# Mutants of a minibinder against a bacterial histidine phosphatase family protein

The target was a bacterial histidine phosphatase family protein.

Target sequence: MKSIILFRHGKSDWYADYDVDHNRPLAKRGIKAAKKMGVFLSELGQLPDIAVSSTAIRAKTTVGLAMDAGAWACPLELDPTIYGGSPNVLLHLVQGQDDALNIICLVGHEPNFSMFISMATHGSNIRFPTASMAKIDFAVTSWKDVRFGEGKLAWLQQPKALE

Starting minibinder sequence: HKREVFLHLRTLGEEEIDVDEVYEAIAFFVARNSVTGKSEIEAKIGYTEVFARFVYDEGITAEELARFLESQGFRVTIL

Co-folded model of the target and the binder:
């Protein structure tokens, strides 16, 4: 089985001093949610074998805070194609992953992530607020065999629902 | 060359609007459907609404963008 955890960045600070969208930082509420979600995934016992994050500062900071708070022991890689990417870009990214990896966490943005979830599971469009996580399971032994429509939504977790 | 549109986006109810989703959805649509894939966005942000001035290249229409944003769960008016 191969599984993808989709982790949307925390709420950003639209009023911070930043020069471009890529550099917009997290708001205080987003920082808190990122840490809470990091602990959640650790307590669930489903930590990823690798995290692959958008280069956008809000995404990188989100996963960094989550990894620190949850004591995730996996490597973190940055992939700029997630920033402004598409569901097909995400599919190709996971299809290229090492088959020794079983759980991959992708950190990124809407609407790409909710569209990917819908396409992967042949499911209805779902609400995917900032800092939400979703796990999709694929009944395959190789990442190259992951296909849209063949994923099963294992769970969906919003930070608000953990209180 | 470049086009300018003013949009009024609202939540369907009284919940707080997800401004990250508004900006990211616009950027997503423009990146895949316009000639250059680039846009500029200036917005007035309210609790349940966003008034956005947005500049993009040819290849899409304001109506197409509005329909996409509606599919993402917003009520959209072209101003």
């Amino acid at each position: 089985m191969k599984s993808i955890i989709l982790f949307r960045h925390g709420k950003s600070d639209w009023y911070a001093d930043y020069d471009v969208d890529h550099n917009r930082p997290l708001a205080k509420r987003g920082i808190k949610a990122a840490k809470k979600m990091g602990v959640f995934l650790s307590e669930l016992g489903q930590l990823p074998d690798i995290a692959v994050s958008s280069t956008a500062i809000r995404a990188k900071t989100t996963v960094g805070l989550a990894m620190d708070a949850g004591a995730w022991a996996c490597p973190l890689e940055l992939d700029p194609t997630i920033y402004g990417g598409s569901p097909n870009v995400l599919l190709h990214l996971v299809q290229g992953q090492d088959d020794a990896l079983n759980i991959i966490c992708l950190v990124g943005h809407e609407p790409n992530f909710s569209m990917f979830i819908s396409m992967a599971t042949h499911g209805s469009n779902i609400r995917f607020p900032t800092a939400s996580m979703a796990k999709i399971d694929f009944a395959v032994t190789s990442w190259k065999d992951v296909r849209f429509g063949e994923g099963k939504l294992a769970w969906l977790q919003q930070p608000k629902a953990l209180e | 060359h470049k086009r300018e549109v003013f949009l009024h986006l609202r939540t369907l109810g009284e919940e707080e609007i997800d401004v990250d989703e508004v900006y990211e959805a616009i950027a997503f649509f423009v990146a895949r459907n316009s000639v250059t894939g680039k846009s500029e966005i200036e917005a007035k942000i309210g609790y349940t609404e966003v008034f956005a001035r947005f500049v993009y290249d040819e290849g899409i229409t304001a109506e197409e963008l509005a329909r996409f944003l509606e599919s993402q769960g917003f009520r959209v008016t072209i101003l």

Every structure and binding effect described here was predicted by computation rather than measured.

## Y23F

The Y23F mutant, altered in binder helix 1, was predicted to bind about as tightly as the starting design. Phenylalanine rested against target W14 just as tyrosine had, suggesting that this contact did not need the hydroxyl group. The starting design remained the running best.

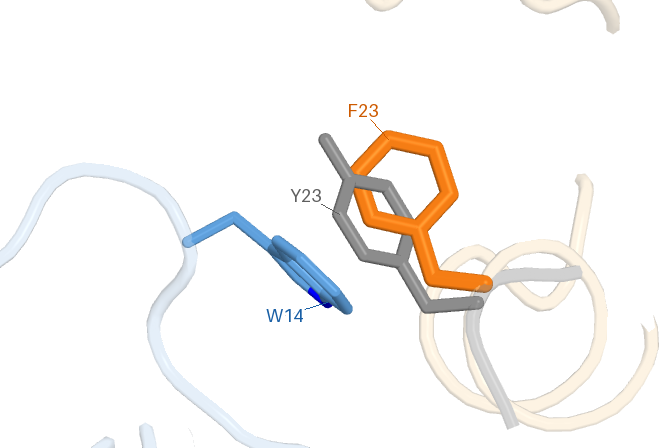
Y23F beside target W14, with the old side chain in gray, the new one in orange and the target in blue. These views use one predicted model apiece and draw its polar contacts as dashes; the description keeps to bonds found in a majority of the models.

## D20Y and E24N

Together, D20Y and E24N in helix 1 were expected to hurt binding. Binder D20 had formed a salt bridge with target R24 and hydrogen bonds with target S12. Binder E24 had paired with target R8 and R58 and hydrogen-bonded to target H9 and H109. The mutant could not be placed reliably on the target, but removing acids from such a basic site was a plausible cause.

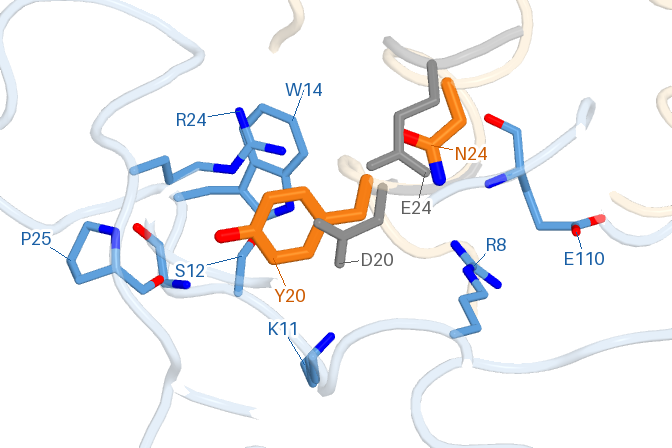
D20Y and E24N, overlaid on the earlier pose, near target R8, S12, W14 and R24.

## Y23R and R32H

Combining Y23R and R32H in helix 1 left predicted binding essentially unchanged. Binder R23 still lay against target W14 and added a hydrogen bond to target Y15, while binder H32 kept the arginine's hydrogen bonds to the backbone of target G84 and G85. The binder shifted, losing the salt bridges of its E16 and D18 and gaining others through its D20 and E21. These changes may have offset one another, and neither mutation was kept.

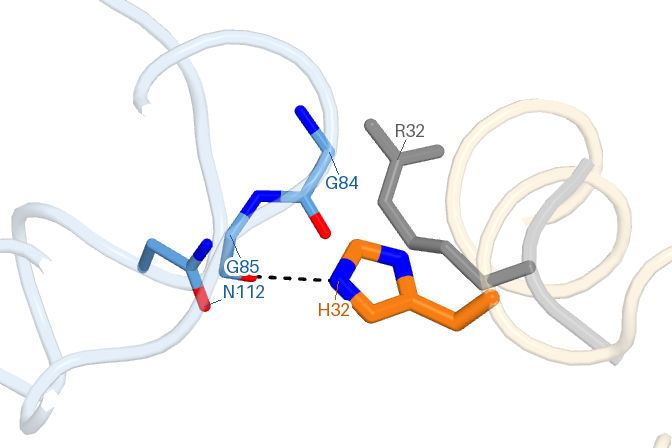
R32H near target G84, G85 and N112, with the old binder overlaid on the new pose.

## E21L

With E21L alone, the binder was predicted to bind far more tightly. The original glutamate in helix 1 had sat close to target E110, bringing negative charges together. Leucine packed against that same residue, so the gain probably came from replacing repulsion with an uncharged contact. It came despite the loss of a hydrogen bond from binder E24 to the backbone of target E110. This mutant became the running best.

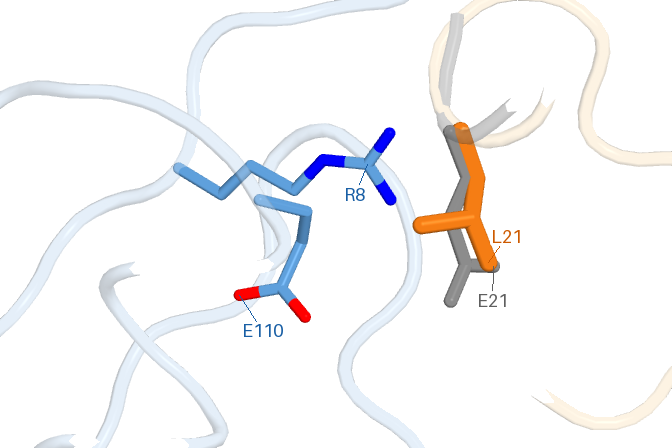
E21L with target R8 and E110.

## Y23F and E24N

The modelled interface deteriorated sharply when Y23F and E24N were added to the new running best. Binder F23 preserved the contact with target W14. Binder N24, shorter than glutamate and neutral, gave up the salt bridges to target R8 and R58 and the hydrogen bonds to target H9 and H109, bonding instead to the backbone of target E110. Because Y23F alone had made little difference earlier, E24N was the likelier cause.

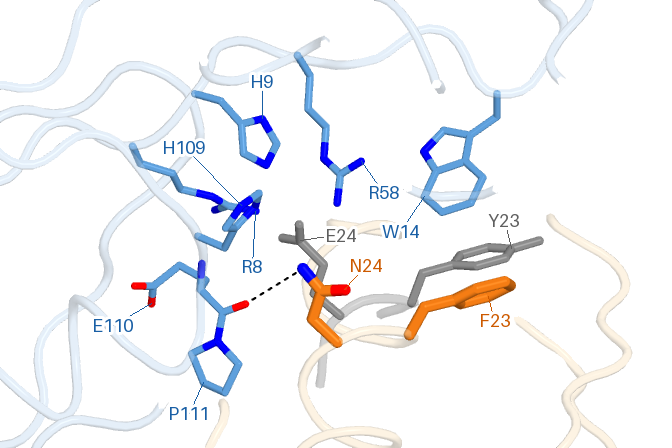
E24N and Y23F among target R8, H9, W14, R58, H109 and E110.

## L21P

L21P was predicted to diminish binding greatly. Leucine had rested on target E110, whereas the proline mutant had no dependable bound arrangement. Proline also lacks a negative charge, so neutrality at this position was evidently not enough. Its ring restricts the backbone and may have distorted helix 1 between binder D20 and E24.

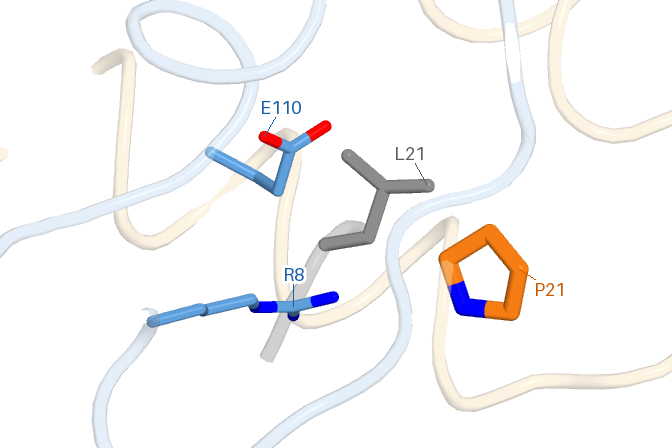
L21P with target R8 and E110.

## D20N and Q72Y

The mutant carrying D20N and Q72Y was predicted to bind much more weakly, and its position on the target was uncertain. Asparagine is close to aspartate in size but lacks the charge that binder D20 had offered to target R24. Binder Q72, in helix 2, had only grazed target P111. The earlier contacts thus pointed toward D20N, although an effect of the bulkier tyrosine could not be excluded.

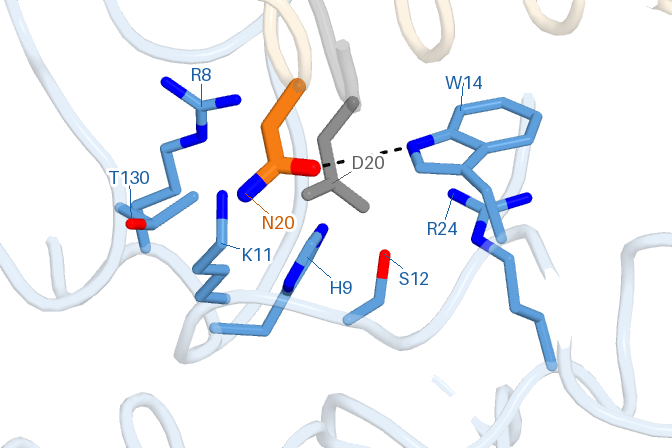
D20N among target H9, S12, W14, R24 and T130.

## L9V and R32H

L9V with R32H was expected neither to help nor to hurt appreciably. Binder position 9, in strand 1, made no persistent contact with the target as either residue. At position 32, the arginine's hydrogen bonds to the backbone of target G84 and G85 gave way to a glancing approach by histidine, suggesting that these bonds were dispensable here. Binder F68 gained a contact with target P111, but the running best did not change.

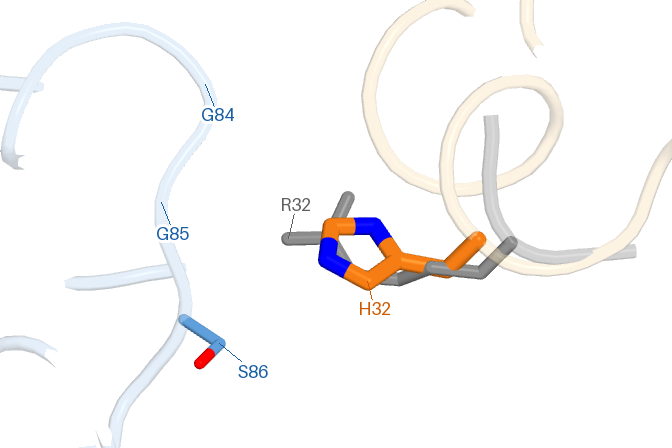
R32H beside target G84, G85 and S86.

## D20N and F28L

Predicted binding fell steeply with D20N and F28L, both in helix 1. Besides neutralizing the partner of target R24, this pair shrank the side chain that had lain across target P111 and M115. No trustworthy bound structure emerged, so the effects could not be separated. Every mutant lacking binder D20 had so far fared worse in the predictions, though each also carried another mutation.

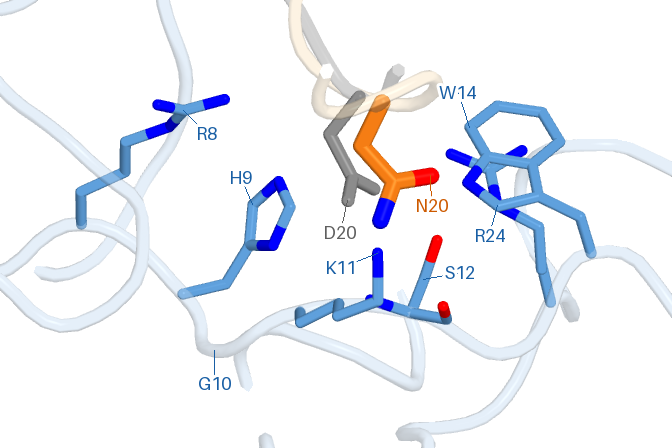
D20N, overlaid on the earlier pose, near target H9, S12, W14 and R24.

## R32A and F68Y

R32A and F68Y were together predicted to diminish binding. Alanine at binder position 32 no longer reached target G84 and G85, while position 68 in helix 2 only brushed target P111 with either ring. Histidine had lost the same hydrogen bonds without evident cost, so their loss alone was a poor explanation. Complete withdrawal from that target loop, or the added tyrosine hydroxyl, might have been responsible.

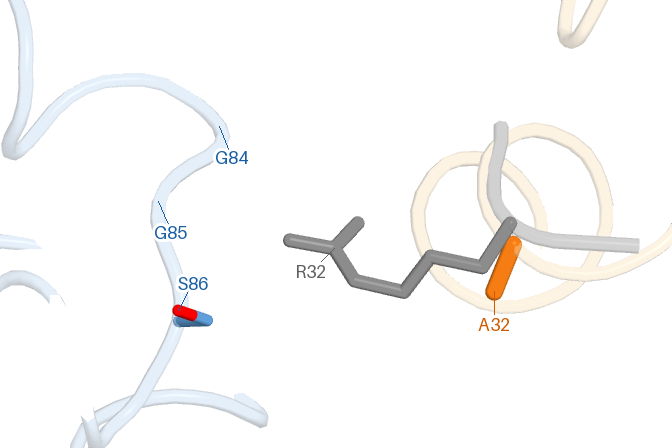
R32A beside target G84, G85 and S86.

## A25G and R32P

A25G combined with R32P was expected to hurt badly. Binder A25 had made slight contact with target P111, and binder R32 had bonded to the target backbone at G84 and G85. The mutant's placement was too uncertain to assign new contacts. Flexible glycine and proline, which lacks a backbone hydrogen-bond donor, both tend to destabilize helices, so the pair may have disrupted helix 1.

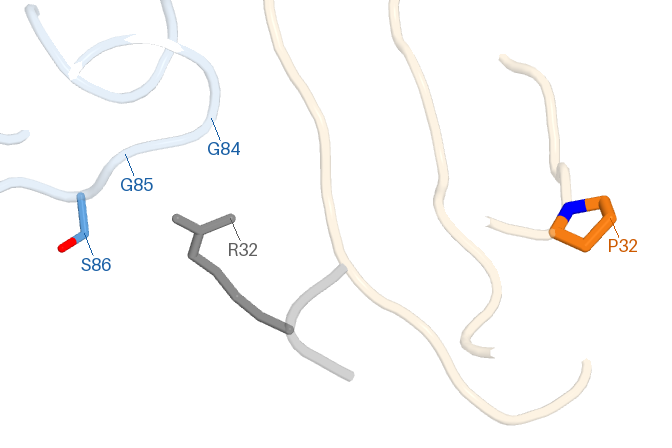
R32P, overlaid on the earlier pose, near target G84, G85 and S86.

## A31R and A43M

The modelled interface improved with A31R in helix 1 and A43M in strand 2. Neither alanine had engaged the target consistently. Binder R31 now lay against target G84 and hydrogen-bonded to its backbone, while binder R32 lost its own bond there. Binder M43 reached target W14, whose broad aromatic ring suits a flexible nonpolar partner. Either longer side chain, or both, could have supplied the gain, and both joined E21L in the running best.

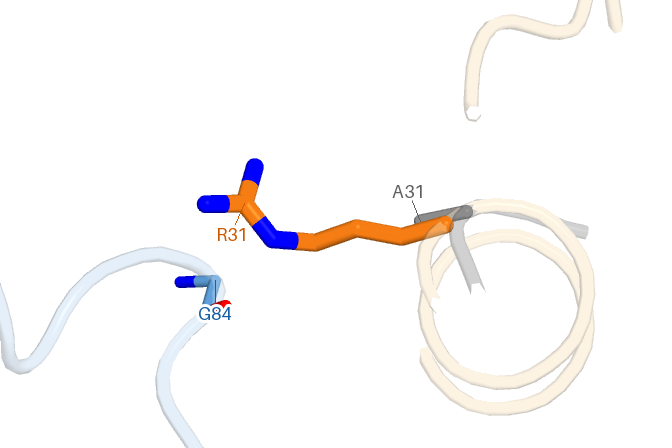
A31R beside target G84.

## R32H and F54V

Adding R32H and F54V was predicted to boost binding further. In the running best, binder R32 had merely skimmed target S86, whereas histidine hydrogen-bonded to the backbone of target G85. Binder F28 also gained packing against target N112, and binder F68 against target P111. Position 54, in strand 3, had no lasting target contact before or after.

Earlier mutants containing R32H had shown no predicted benefit, so histidine may have fitted better beside binder R31, or F54V may have acted indirectly through the fold. Both mutations were carried forward.

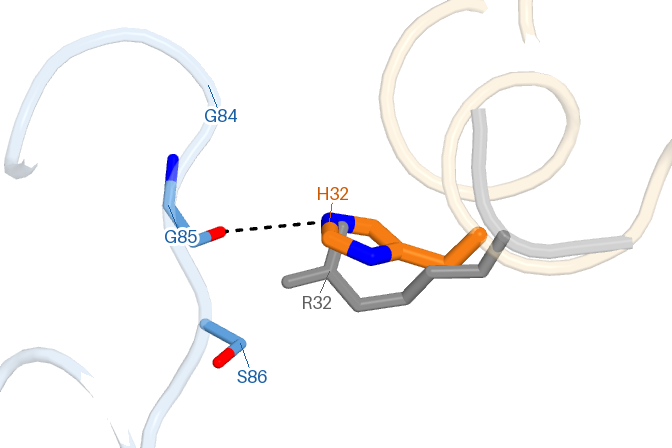
R32H with target G84, G85 and S86.

## E16P and E24P

The E16P and E24P mutant was predicted to bind far more weakly than the running best. Proline at binder position 16, in a loop, removed the salt bridges to target K11 and R29. At position 24 it abandoned target H9, R58 and H109 and instead touched target E110. Lost charge pairing and strain in helix 1 were both plausible causes, and neither mutation could be singled out.

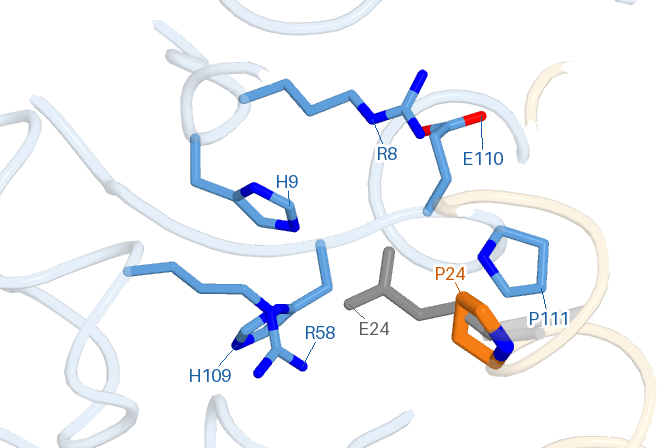
E24P among target R8, H9, R58, H109 and E110.

## E24Y

E24Y on its own made the modelled interface deteriorate severely. Tyrosine hydrogen-bonded to target D21 and R58 and leaned against target R58 and Y83. However, the salt bridge to target R58 and the hydrogen bonds to target H9 and H109 disappeared, as did the contacts just gained by binder F28 and F68. A large neutral ring apparently could not substitute for a carboxylate here, even with new contacts of its own.

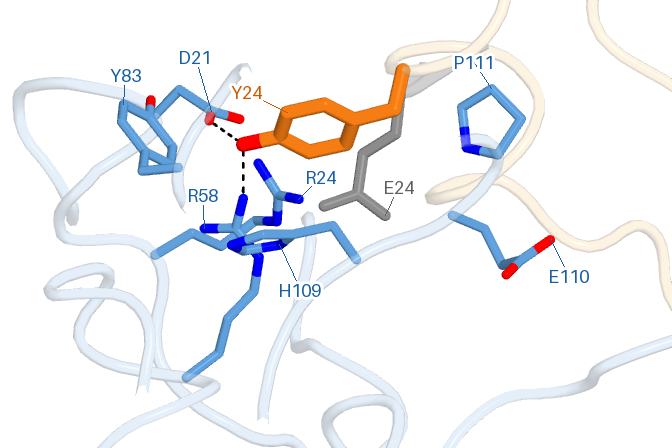
E24Y among target D21, R58, Y83 and H109.

## The design with E21L, A31R, R32H, A43M and F54V

The overall best design carried E21L, A31R, R32H, A43M and F54V. It was predicted to bind far more tightly than the starting design, and its interface was modelled with confidence.

Final sequence: HKREVFLHLRTLGEEEIDVDLVYEAIAFFVRHNSVTGKSEIEMKIGYTEVFARVVYDEGITAEELARFLESQGFRVTIL

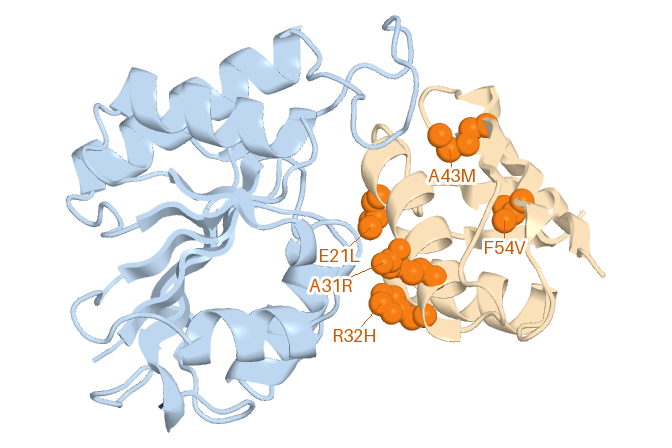
The whole final complex, with the target in pale blue, the binder in pale orange and the side chains that differ from the start as orange spheres.

Against this target, the predictions favored a binder helix with precisely placed acids: E24 facing target H9, R58 and H109, and D20 facing target S12 and R24. The case for binder E24 was more direct, since D20 was only changed alongside other residues. Between them, position 21 did much better with leucine than with an acid next to target E110. In the binder's preceding loop, E16 paired with target K11 and R29, and D18 with target R8, although one mutant lost these bridges without a net predicted cost.

Around this center, the favored design met target W14 with nonpolar or aromatic side chains at binder V19, Y23, M43 and I45, with position 23 tolerating some variation. It covered target P111 with binder A25, F28 and F68, and offered hydrogen bonds from binder R31 and H32 to the target backbone at G84 and G85. The predictions disfavored negative charge at binder position 21, mutants lacking the acid at position 20 or 24, and those that placed proline in helix 1.